# Fitting a nanobody to a Flavobacterium nucleotidyltransferase

The site on this Flavobacterium nucleotidyltransferase poses a mixed chemical problem. Its largely helical surface sets isoleucines, which favor burial, beside glutamates and aspartate, which are costly to strip of water. A binder has to accommodate both.

Target sequence: MENQDIRWKQRFQHFVNAFKQLKNAKQLKSERAFTELELQGVIQAFEVSQELSWKVMKDFLEEQGKTDLFGSKNAVKEAFNVGLILNGEIWLEMIKSRNITSHIYDQTEVLAILEIILNDYFPVFIGFEEKMKTYL

Starting nanobody: QVQLQESGGGLVQAGGSLRLSCAASGSIVSESLMTWYRQAPGKQREWVATMLPSGSTHYASSVEGRFTLSRDNAKNTVYLQMNSLKPEDTAVYYCNLIDPRGSYWGQGTQVTVSS

The predicted pose of the binder on its target:
Amino acid sequence: MENQDIRWKQRFQHFVNAFKQLKNAKQLKSERAFTELELQGVIQAFEVSQELSWKVMKDFLEEQGKTDLFGSKNAVKEAFNVGLILNGEIWLEMIKSRNITSHIYDQTEVLAILEIILNDYFPVFIGFEEKMKTYL
Amino acid sequence: QVQLQESGGGLVQAGGSLRLSCAASGSIVSESLMTWYRQAPGKQREWVATMLPSGSTHYASSVEGRFTLSRDNAKNTVYLQMNSLKPEDTAVYYCNLIDPRGSYWGQGTQVTVSS
Repeated sequence: MENQDIRWKQRFQHFVNAFKQLKNAKQLKSERAFTELELQGVIQAFEVSQELSWKVMKDFLEEQGKTDLFGSKNAVKEAFNVGLILNGEIWLEMIKSRNITSHIYDQTEVLAILEIILNDYFPVFIGFEEKMKTYL
Repeated sequence: QVQLQESGGGLVQAGGSLRLSCAASGSIVSESLMTWYRQAPGKQREWVATMLPSGSTHYASSVEGRFTLSRDNAKNTVYLQMNSLKPEDTAVYYCNLIDPRGSYWGQGTQVTVSS
């Protein structure tokens, strides 16, 4: 059996790996301040996790026979409609935040978005990870 | 092109209140990441509070429960209501707007809290 024939499962493993970096960051934040390198690493882990999550949604829904899933917004909306995800508004907001993070170069600005990622977005990724695990 | 004008700062006694305003032109507040920062003399600029385009608000632990963000979309303005002010809140407060084109800063408004 070739696991490569199940696209969403392979992509989901990449999501799990990227999201592990956010889990580690949340734990580290409770212990000490981030270095500059760590701040950038958290932003990148968020960007990768956000991108991989909607692509997992798209791949999963296409396996279920859905068509016309063009881009992140449509994938997220359909995933919410079928009950694959909760908090559809927060998922759509994360798409906007990912676009904004590409313009964040100031350490002070990074700290602001970091709080949002680790406090508001993190629980949404937890729920998604747990849900997708039920389909493995 | 994007301009931010902060106002509402001033001198207030400990325990008092102030409301800061950040009026924007050249970008839409309700479609932007709106953040207040502050900088005390000799210190690094610190994050105070952020409003997401959705209207969700987030606060630094040092101000949570005392400061409240709000916005008026018709006036394209964000407000920071600061209650129960402490001498430690003394700083220049800066408004920041981030949209898909970039990050923009106002010139700051001084808040001074005396004993």

Numbering is sequential along each chain and follows no antibody scheme. Every structure and every effect on binding here is a computed prediction, with nothing measured. Each trial alters the working design, the best so far, and its substitutions are carried forward only if they improve on it.

## Trial 1: I98E

Binder Ile98, in CDR3, rests against target Ile100 and Glu109. What happens to binding in the I98E variant?

It is predicted to go down. The variant has no reliable placement on the target, plausibly because a carboxylate suits neither a hydrophobic neighbor nor an acidic one.

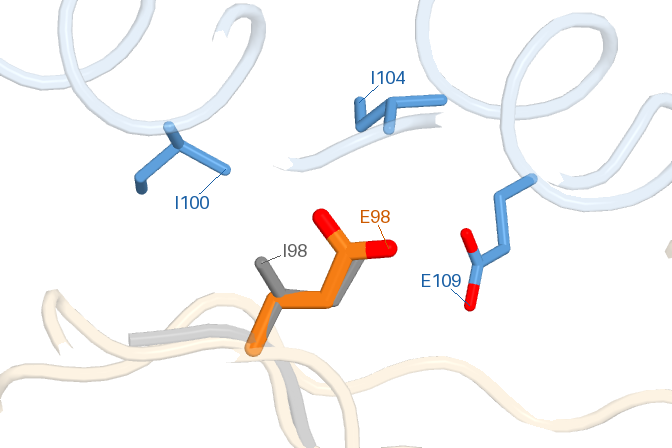
I98E laid onto the earlier pose near target Ile100, Ile104 and Glu109, with the old side chain gray, the new one orange and target residues blue. Here and below, any dashes link polar atoms that lie close in one sampled model; the text follows the consensus of the predictions, so the two can differ.

## Trial 2: S103D

Binder Ser103, in CDR3, hydrogen-bonds to target Glu109. Does S103D improve binding, or is it a liability?

It is a predicted liability, and the bound arrangement becomes uncertain. Aspartate probably replaces a hydrogen bond donor with a charge that repels the glutamate.

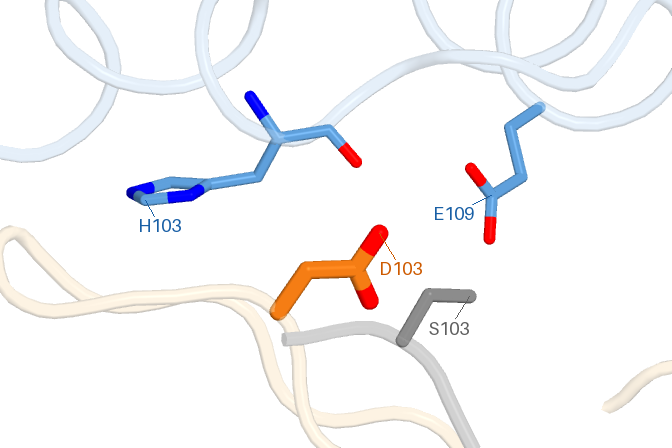
S103D beside target His103 and Glu109.

## Trial 3: T35K

Binder Thr35, in CDR1, only grazes target Ala112. Is T35K an upgrade over the working design?

No, it is a computed downgrade. No dependable pose emerges, though a long, charged lysine may simply lack room here.

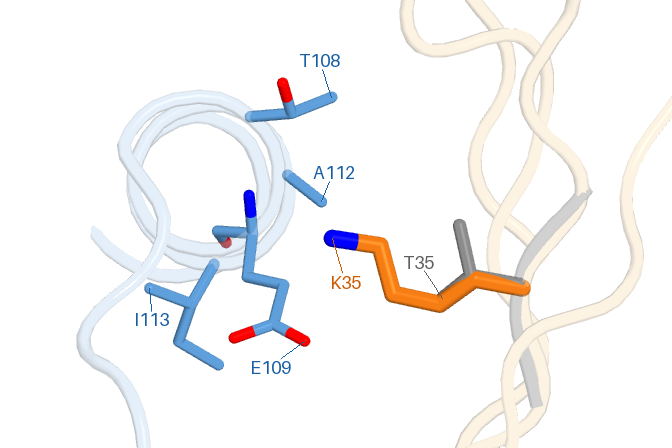
T35K laid onto the earlier pose near target Thr108, Glu109, Ala112 and Ile113.

## Trial 4: S54Y+H58S

In the binder's CDR2, Ser54 brushes target Glu93, while His58 lies against target Ile116 and Asp120 and hydrogen-bonds to the latter. What happens to binding with S54Y+H58S?

Modelled binding falls, and the pose is unresolved. Serine may be too short to keep histidine's contacts, but the bulky tyrosine could also be responsible.

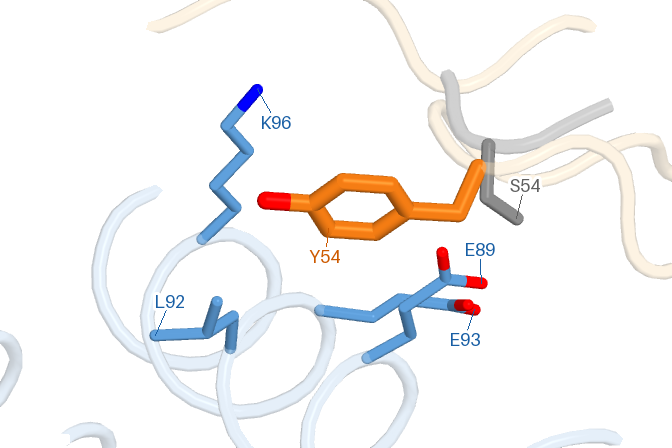
S54Y near target Glu89, Leu92, Glu93 and Lys96.

## Trial 5: S103H

Binder Ser103 still donates its hydrogen bond to target Glu109. Does S103H help binding or hurt it?

Neither; it is predicted to be neutral, so serine stays. Histidine leans against the same glutamate, perhaps making up for the lost hydrogen bond.

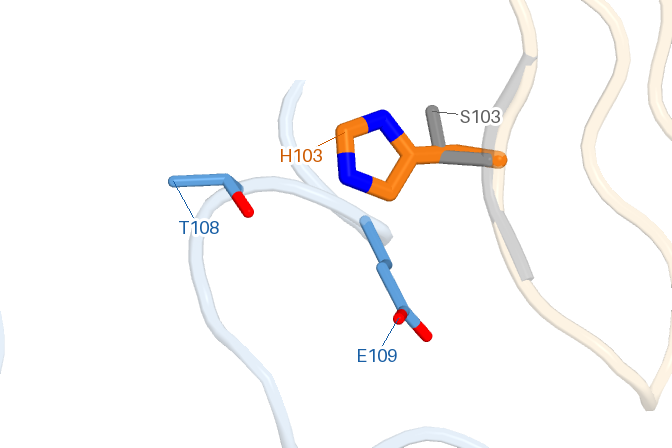
S103H near target Thr108 and Glu109, with the old binder laid onto the new pose.

## Trial 6: R101I

Binder Arg101, in CDR3, makes only glancing contact with target His103. Is R101I an upgrade?

No, it is a sideways move in the prediction, and arginine stays. Isoleucine finds no lasting contact, suggesting that this side chain contributes little to the interface.

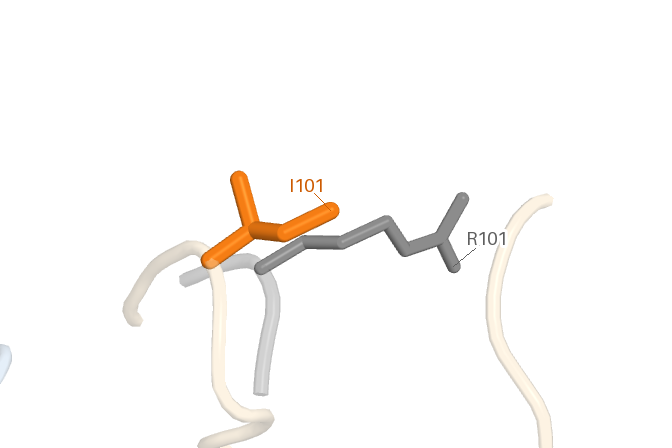
R101I, with no target residue close enough to draw.

## Trial 7: H58Y+R101L

Binder His58 meets target Ile116 and Asp120, and binder Arg101 skims target His103. What happens to binding with H58Y+R101L?

It is expected to drop, and the variant cannot be placed with confidence. Since position 101 tolerates isoleucine, a poorly fitting tyrosine is the likelier cause, though neither substitution is tested alone.

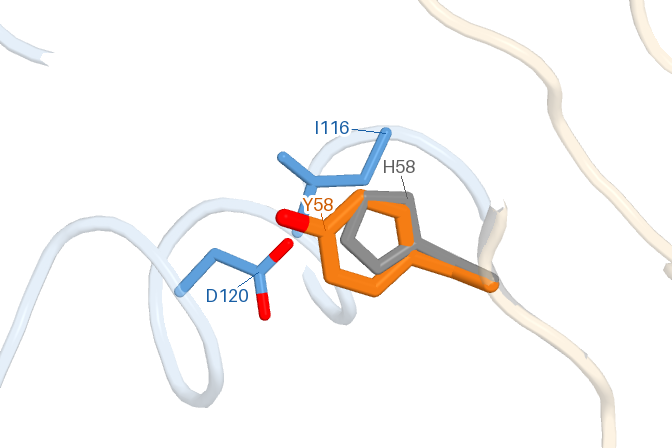
H58Y laid onto the earlier pose beside target Ile116 and Asp120.

## Trial 8: I98T+S103Q

Binder Ile98 touches target Ile100 and Glu109, and binder Ser103 hydrogen-bonds to that glutamate. Does I98T+S103Q improve binding, or is it a liability?

It is a computed liability, with no trustworthy pose. Threonine offers less hydrophobic surface and glutamine may overshoot serine's hydrogen bond, so either could matter.

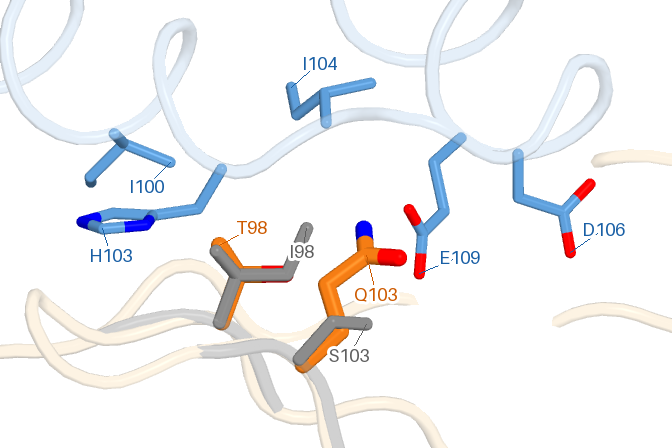
I98T+S103Q laid onto the earlier pose near target Ile100, His103, Ile104 and Glu109.

## Trial 9: S54G

Binder Ser54 sits at the fringe of the interface, just reaching target Glu93. Is S54G an upgrade?

Yes, it is a predicted upgrade and enters the working design. Glycine has no persistent target contact, but binder Pro53 now meets target Ile100, and binder Ser103 settles against target Glu109. Glycine's backbone freedom may let CDR2 seat more comfortably.

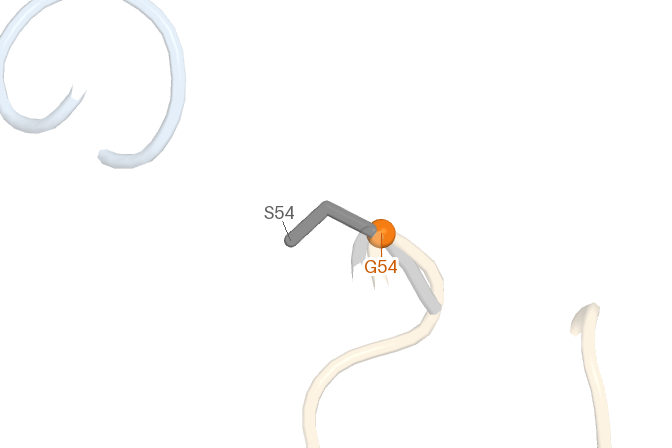
S54G, with the old binder laid onto the new pose and no target residue close enough to draw.

## Trial 10: H58F+I98S

Binder His58 now hydrogen-bonds to target Glu93 and Asp120 while touching Ile116, and binder Ile98 contacts target Ile104 and Glu109. What happens to binding with H58F+I98S?

Predicted binding falls sharply, leaving no clear pose. Phenylalanine cannot form histidine's hydrogen bonds and serine gives up hydrophobic bulk, so both may contribute.

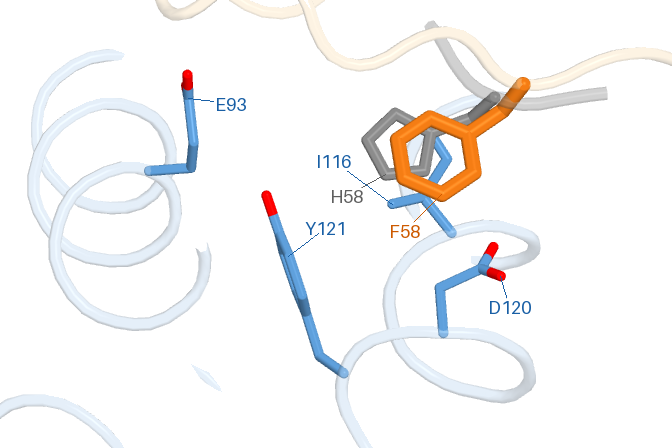
H58F among target Glu93, Ile116, Asp120 and Tyr121.

## Trial 11: T50W

Binder Thr50, in CDR2, sits against target Ile116. Does T50W help binding or hurt it?

It is predicted to hurt badly, and no convincing complex forms. In this design's arrangement, there may be too little space for an indole ring.

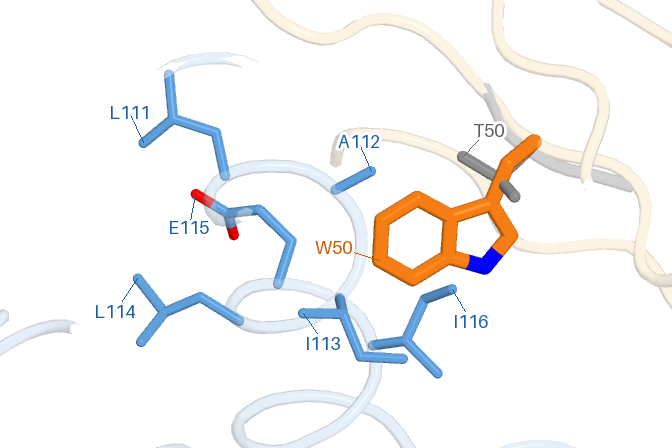
T50W laid onto the earlier pose beside target residues Leu111 through Ile116.

## Trial 12: S30D+S56R

Binder Ser30, in CDR1, has no regular partner, while binder Ser56, in CDR2, hydrogen-bonds to target Glu93. Is S30D+S56R an upgrade?

Yes, computed binding improves, and both substitutions are kept. Binder Asp30 has no steady contact, but Arg56 forms salt bridges with target Glu93 and Asp120 and lies against target Ile90.

The pose shifts, adding contacts from binder Leu52, Pro53 and His58 to target Ile116, Lys96 and Glu115, respectively. Binder Trp47 loses target Glu115, binder Thr50 loses target Ile116, and binder His58 gives up its bond to target Glu93. Arginine's charge pairing plausibly drives the gain, although it is not isolated.

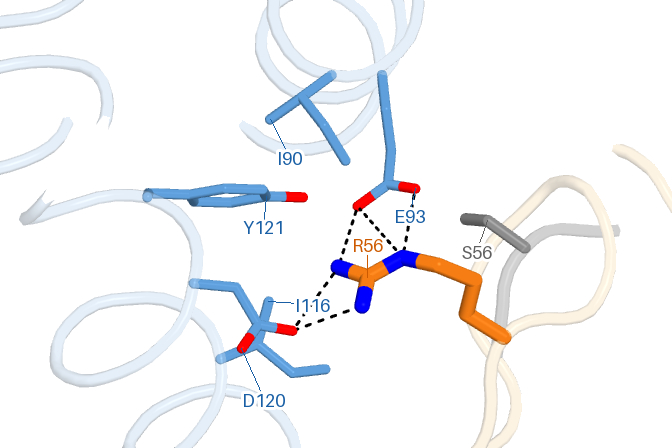
S56R among target Ile90, Glu93, Ile116 and Asp120.

## Trial 13: T50W+H58M

Binder Thr50 now only brushes target Ala112, and binder His58 rests on target Glu115 and Ile116. What happens to binding with T50W+H58M?

It drops steeply in the prediction. Tryptophan contacts target Ala112, Ile113 and Ile116, but methionine scarcely reaches Ile116, and binder Pro53 loses target Ile100. Weaker contact at position 58 may outweigh the added packing, but the two effects cannot be separated.

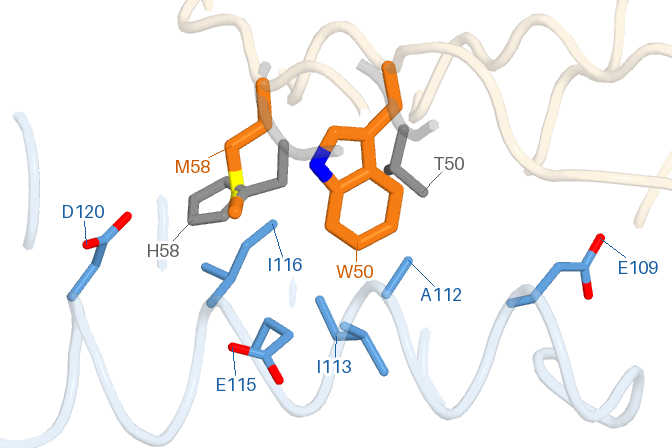
T50W+H58M near target Ala112, Ile113, Glu115 and Ile116.

## Trial 14: V29T+H58R

Binder Val29, in CDR1, has no stable target contact, while binder His58 lies on target Glu115 and Ile116. Does V29T+H58R improve binding, or is it a liability?

It greatly improves predicted binding, and both substitutions join the working design. Binder Arg58 keeps contact with target Ile116 and forms a salt bridge with target Asp120, while binder Thr29 finds no steady partner. Elsewhere, binder Asp30 pairs with target Lys96, and binder Arg45 and Trp47 meet target Thr108 and Glu115, respectively, though binder Pro53 loses target Ile100.

Arginine seems the likelier contributor, since its hydrocarbon stem can cover isoleucine while its tip reaches an acid. An indirect effect of V29T remains possible.

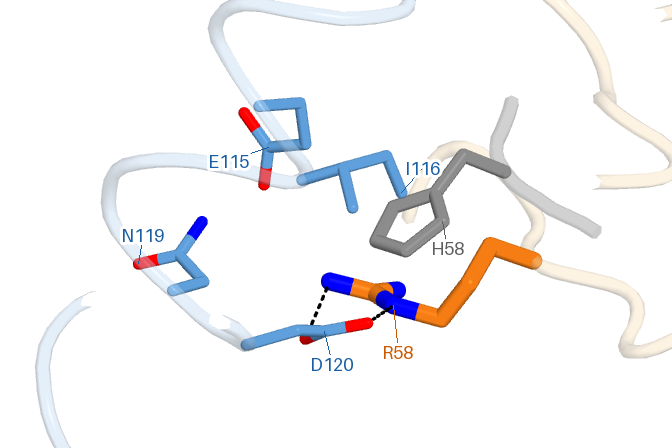
H58R beside target Glu115, Ile116, Asn119 and Asp120.

## Trial 15: N96R+D99Y

In the binder's CDR3, Asn96 lightly touches target Glu109, and Asp99 grazes target Ile100 and His103. Is N96R+D99Y an upgrade?

No, it is a large modelled downgrade. Binder Arg96 and Arg45 gain salt bridges to target Glu109 and Asp106, respectively, while the tyrosine stays peripheral. However, binder Tyr37 loses its hydrogen bond to the backbone of target Thr108, binder Arg45 leaves that threonine, and binder Trp47 leaves target Glu115. The new charge pairs apparently do not repay the disturbed framework contacts.

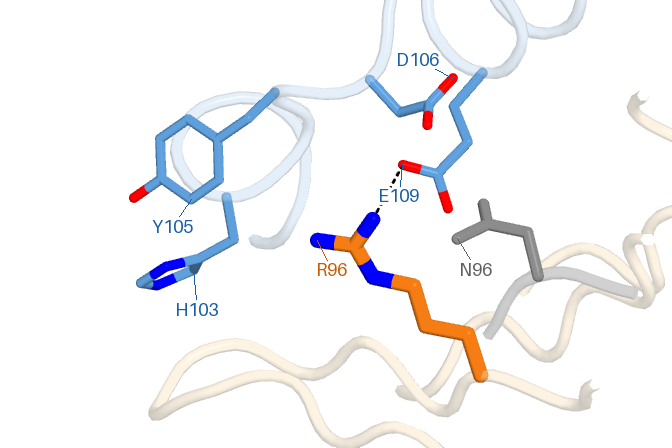
N96R near target His103, Tyr105, Asp106 and Glu109.

## Trial 16: T50W

Binder Thr50 makes marginal contact with target Ala112, in a working design that now carries Arg56 and Arg58. What happens to binding with T50W here?

It is predicted to go up, and tryptophan is kept. It hydrogen-bonds to the backbone of target Ala112 and covers Ala112, Glu115 and Ile116. Binder Arg58 gains a salt bridge to target Glu115, and binder Asn96 a hydrogen bond to target Glu109. Binder Tyr37 trades its bond to target Thr108 for contact with target Ala112, and binder Trp105 leaves that threonine.

The contrast with trials 11 and 13 suggests that the ring needs suitable surroundings, perhaps the shifted pose together with Arg58.

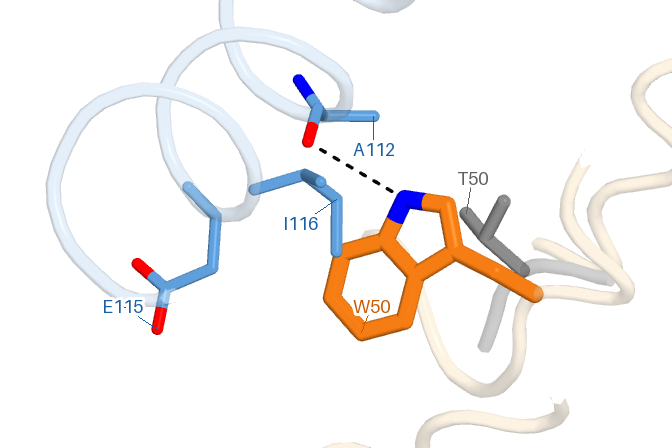
T50W against target Ala112, Glu115 and Ile116.

## Trial 17: L52V

Binder Leu52, in CDR2, nestles against target Glu93 and Ile116. Does L52V help binding or hurt it?

It hurts computed binding severely. Valine keeps both partners, yet binder Trp47 loses target Ala112 and Glu115, and binder Trp50 loses its bond to the target backbone. The shorter, beta-branched side chain may hold its contacts only by displacing its neighbors.

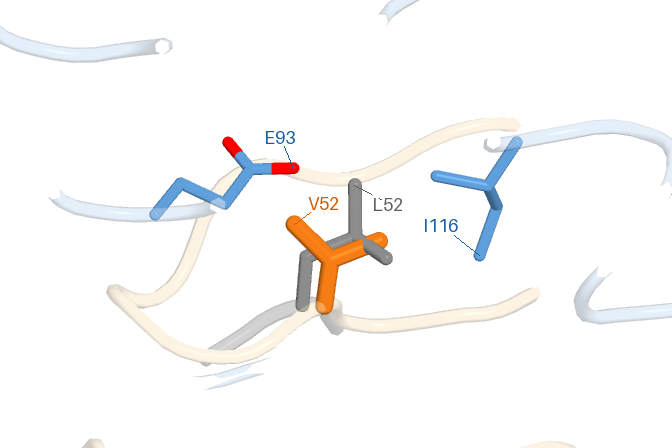
L52V beside target Glu93 and Ile116.

## Trial 18: P53M+N96D

Binder Pro53 touches target Lys96, and binder Asn96 hydrogen-bonds to target Glu109. Is P53M+N96D an upgrade?

No, it is a major predicted downgrade. Methionine reaches target Glu93, Lys96 and Ser97, but aspartate puts a negative charge against target Glu109. Binder Trp50 loses its bond to the target backbone, and binder Arg58 loses its salt bridge to target Glu115 and its contact with target Ile116. Charge repulsion, loss of proline's rigidity, or both could be responsible.

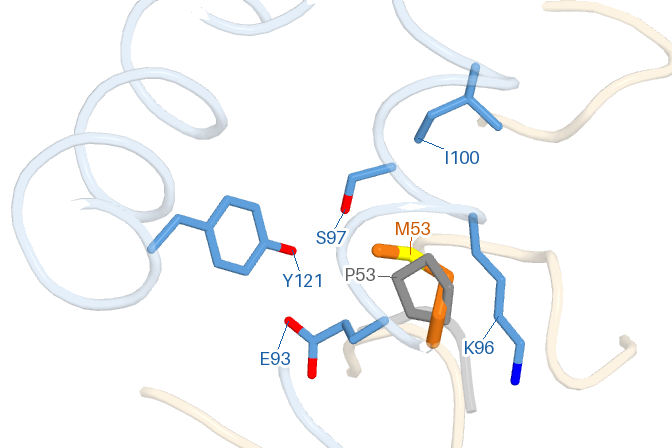
P53M near target Glu93, Lys96, Ser97 and Ile100.

## The resulting design

The best design is V29T+S30D+T50W+S54G+S56R+H58R, from trial 16. It is predicted to bind far better than the starting nanobody, and its interface is modelled with confidence.

Final sequence: QVQLQESGGGLVQAGGSLRLSCAASGSITDESLMTWYRQAPGKQREWVAWMLPGGRTRYASSVEGRFTLSRDNAKNTVYLQMNSLKPEDTAVYYCNLIDPRGSYWGQGTQVTVSS

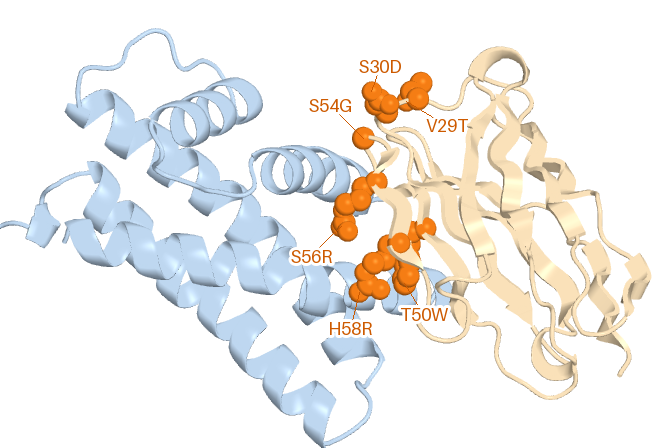
The final complex, with the target pale blue, the binder pale orange and side chains that differ from the start shown as orange spheres.

## What this target wants from a binder

The predictions favor long, positive side chains at binder positions 56 and 58. Together these arginines pair with target Glu93, Glu115 and Asp120 while covering Ile90 and Ile116, although each arrives with a second substitution. Nearby, the binder does best with leucine at 52, glycine at 54 and tryptophan at 50, the last helping only in the design with both arginines.

The binder's framework residues Tyr37, Arg45 and Trp47 support the interface along the target helix from Thr108 to Glu115. Binder Leu33, Ile98 and Pro100 give target Ile100 hydrophobic cover, while the neutral donors Asn96, Ser103 and Trp105 on the binder hydrogen-bond to target Glu109.

The predictions disfavor acids facing target Glu109, polar replacements at binder position 98 and valine at 52. Positive charge alone is not enough, as the variants with lysine at 35 or arginine at 96 suggest. Added charge or bulk appears to pay only where the surrounding interface can accommodate it.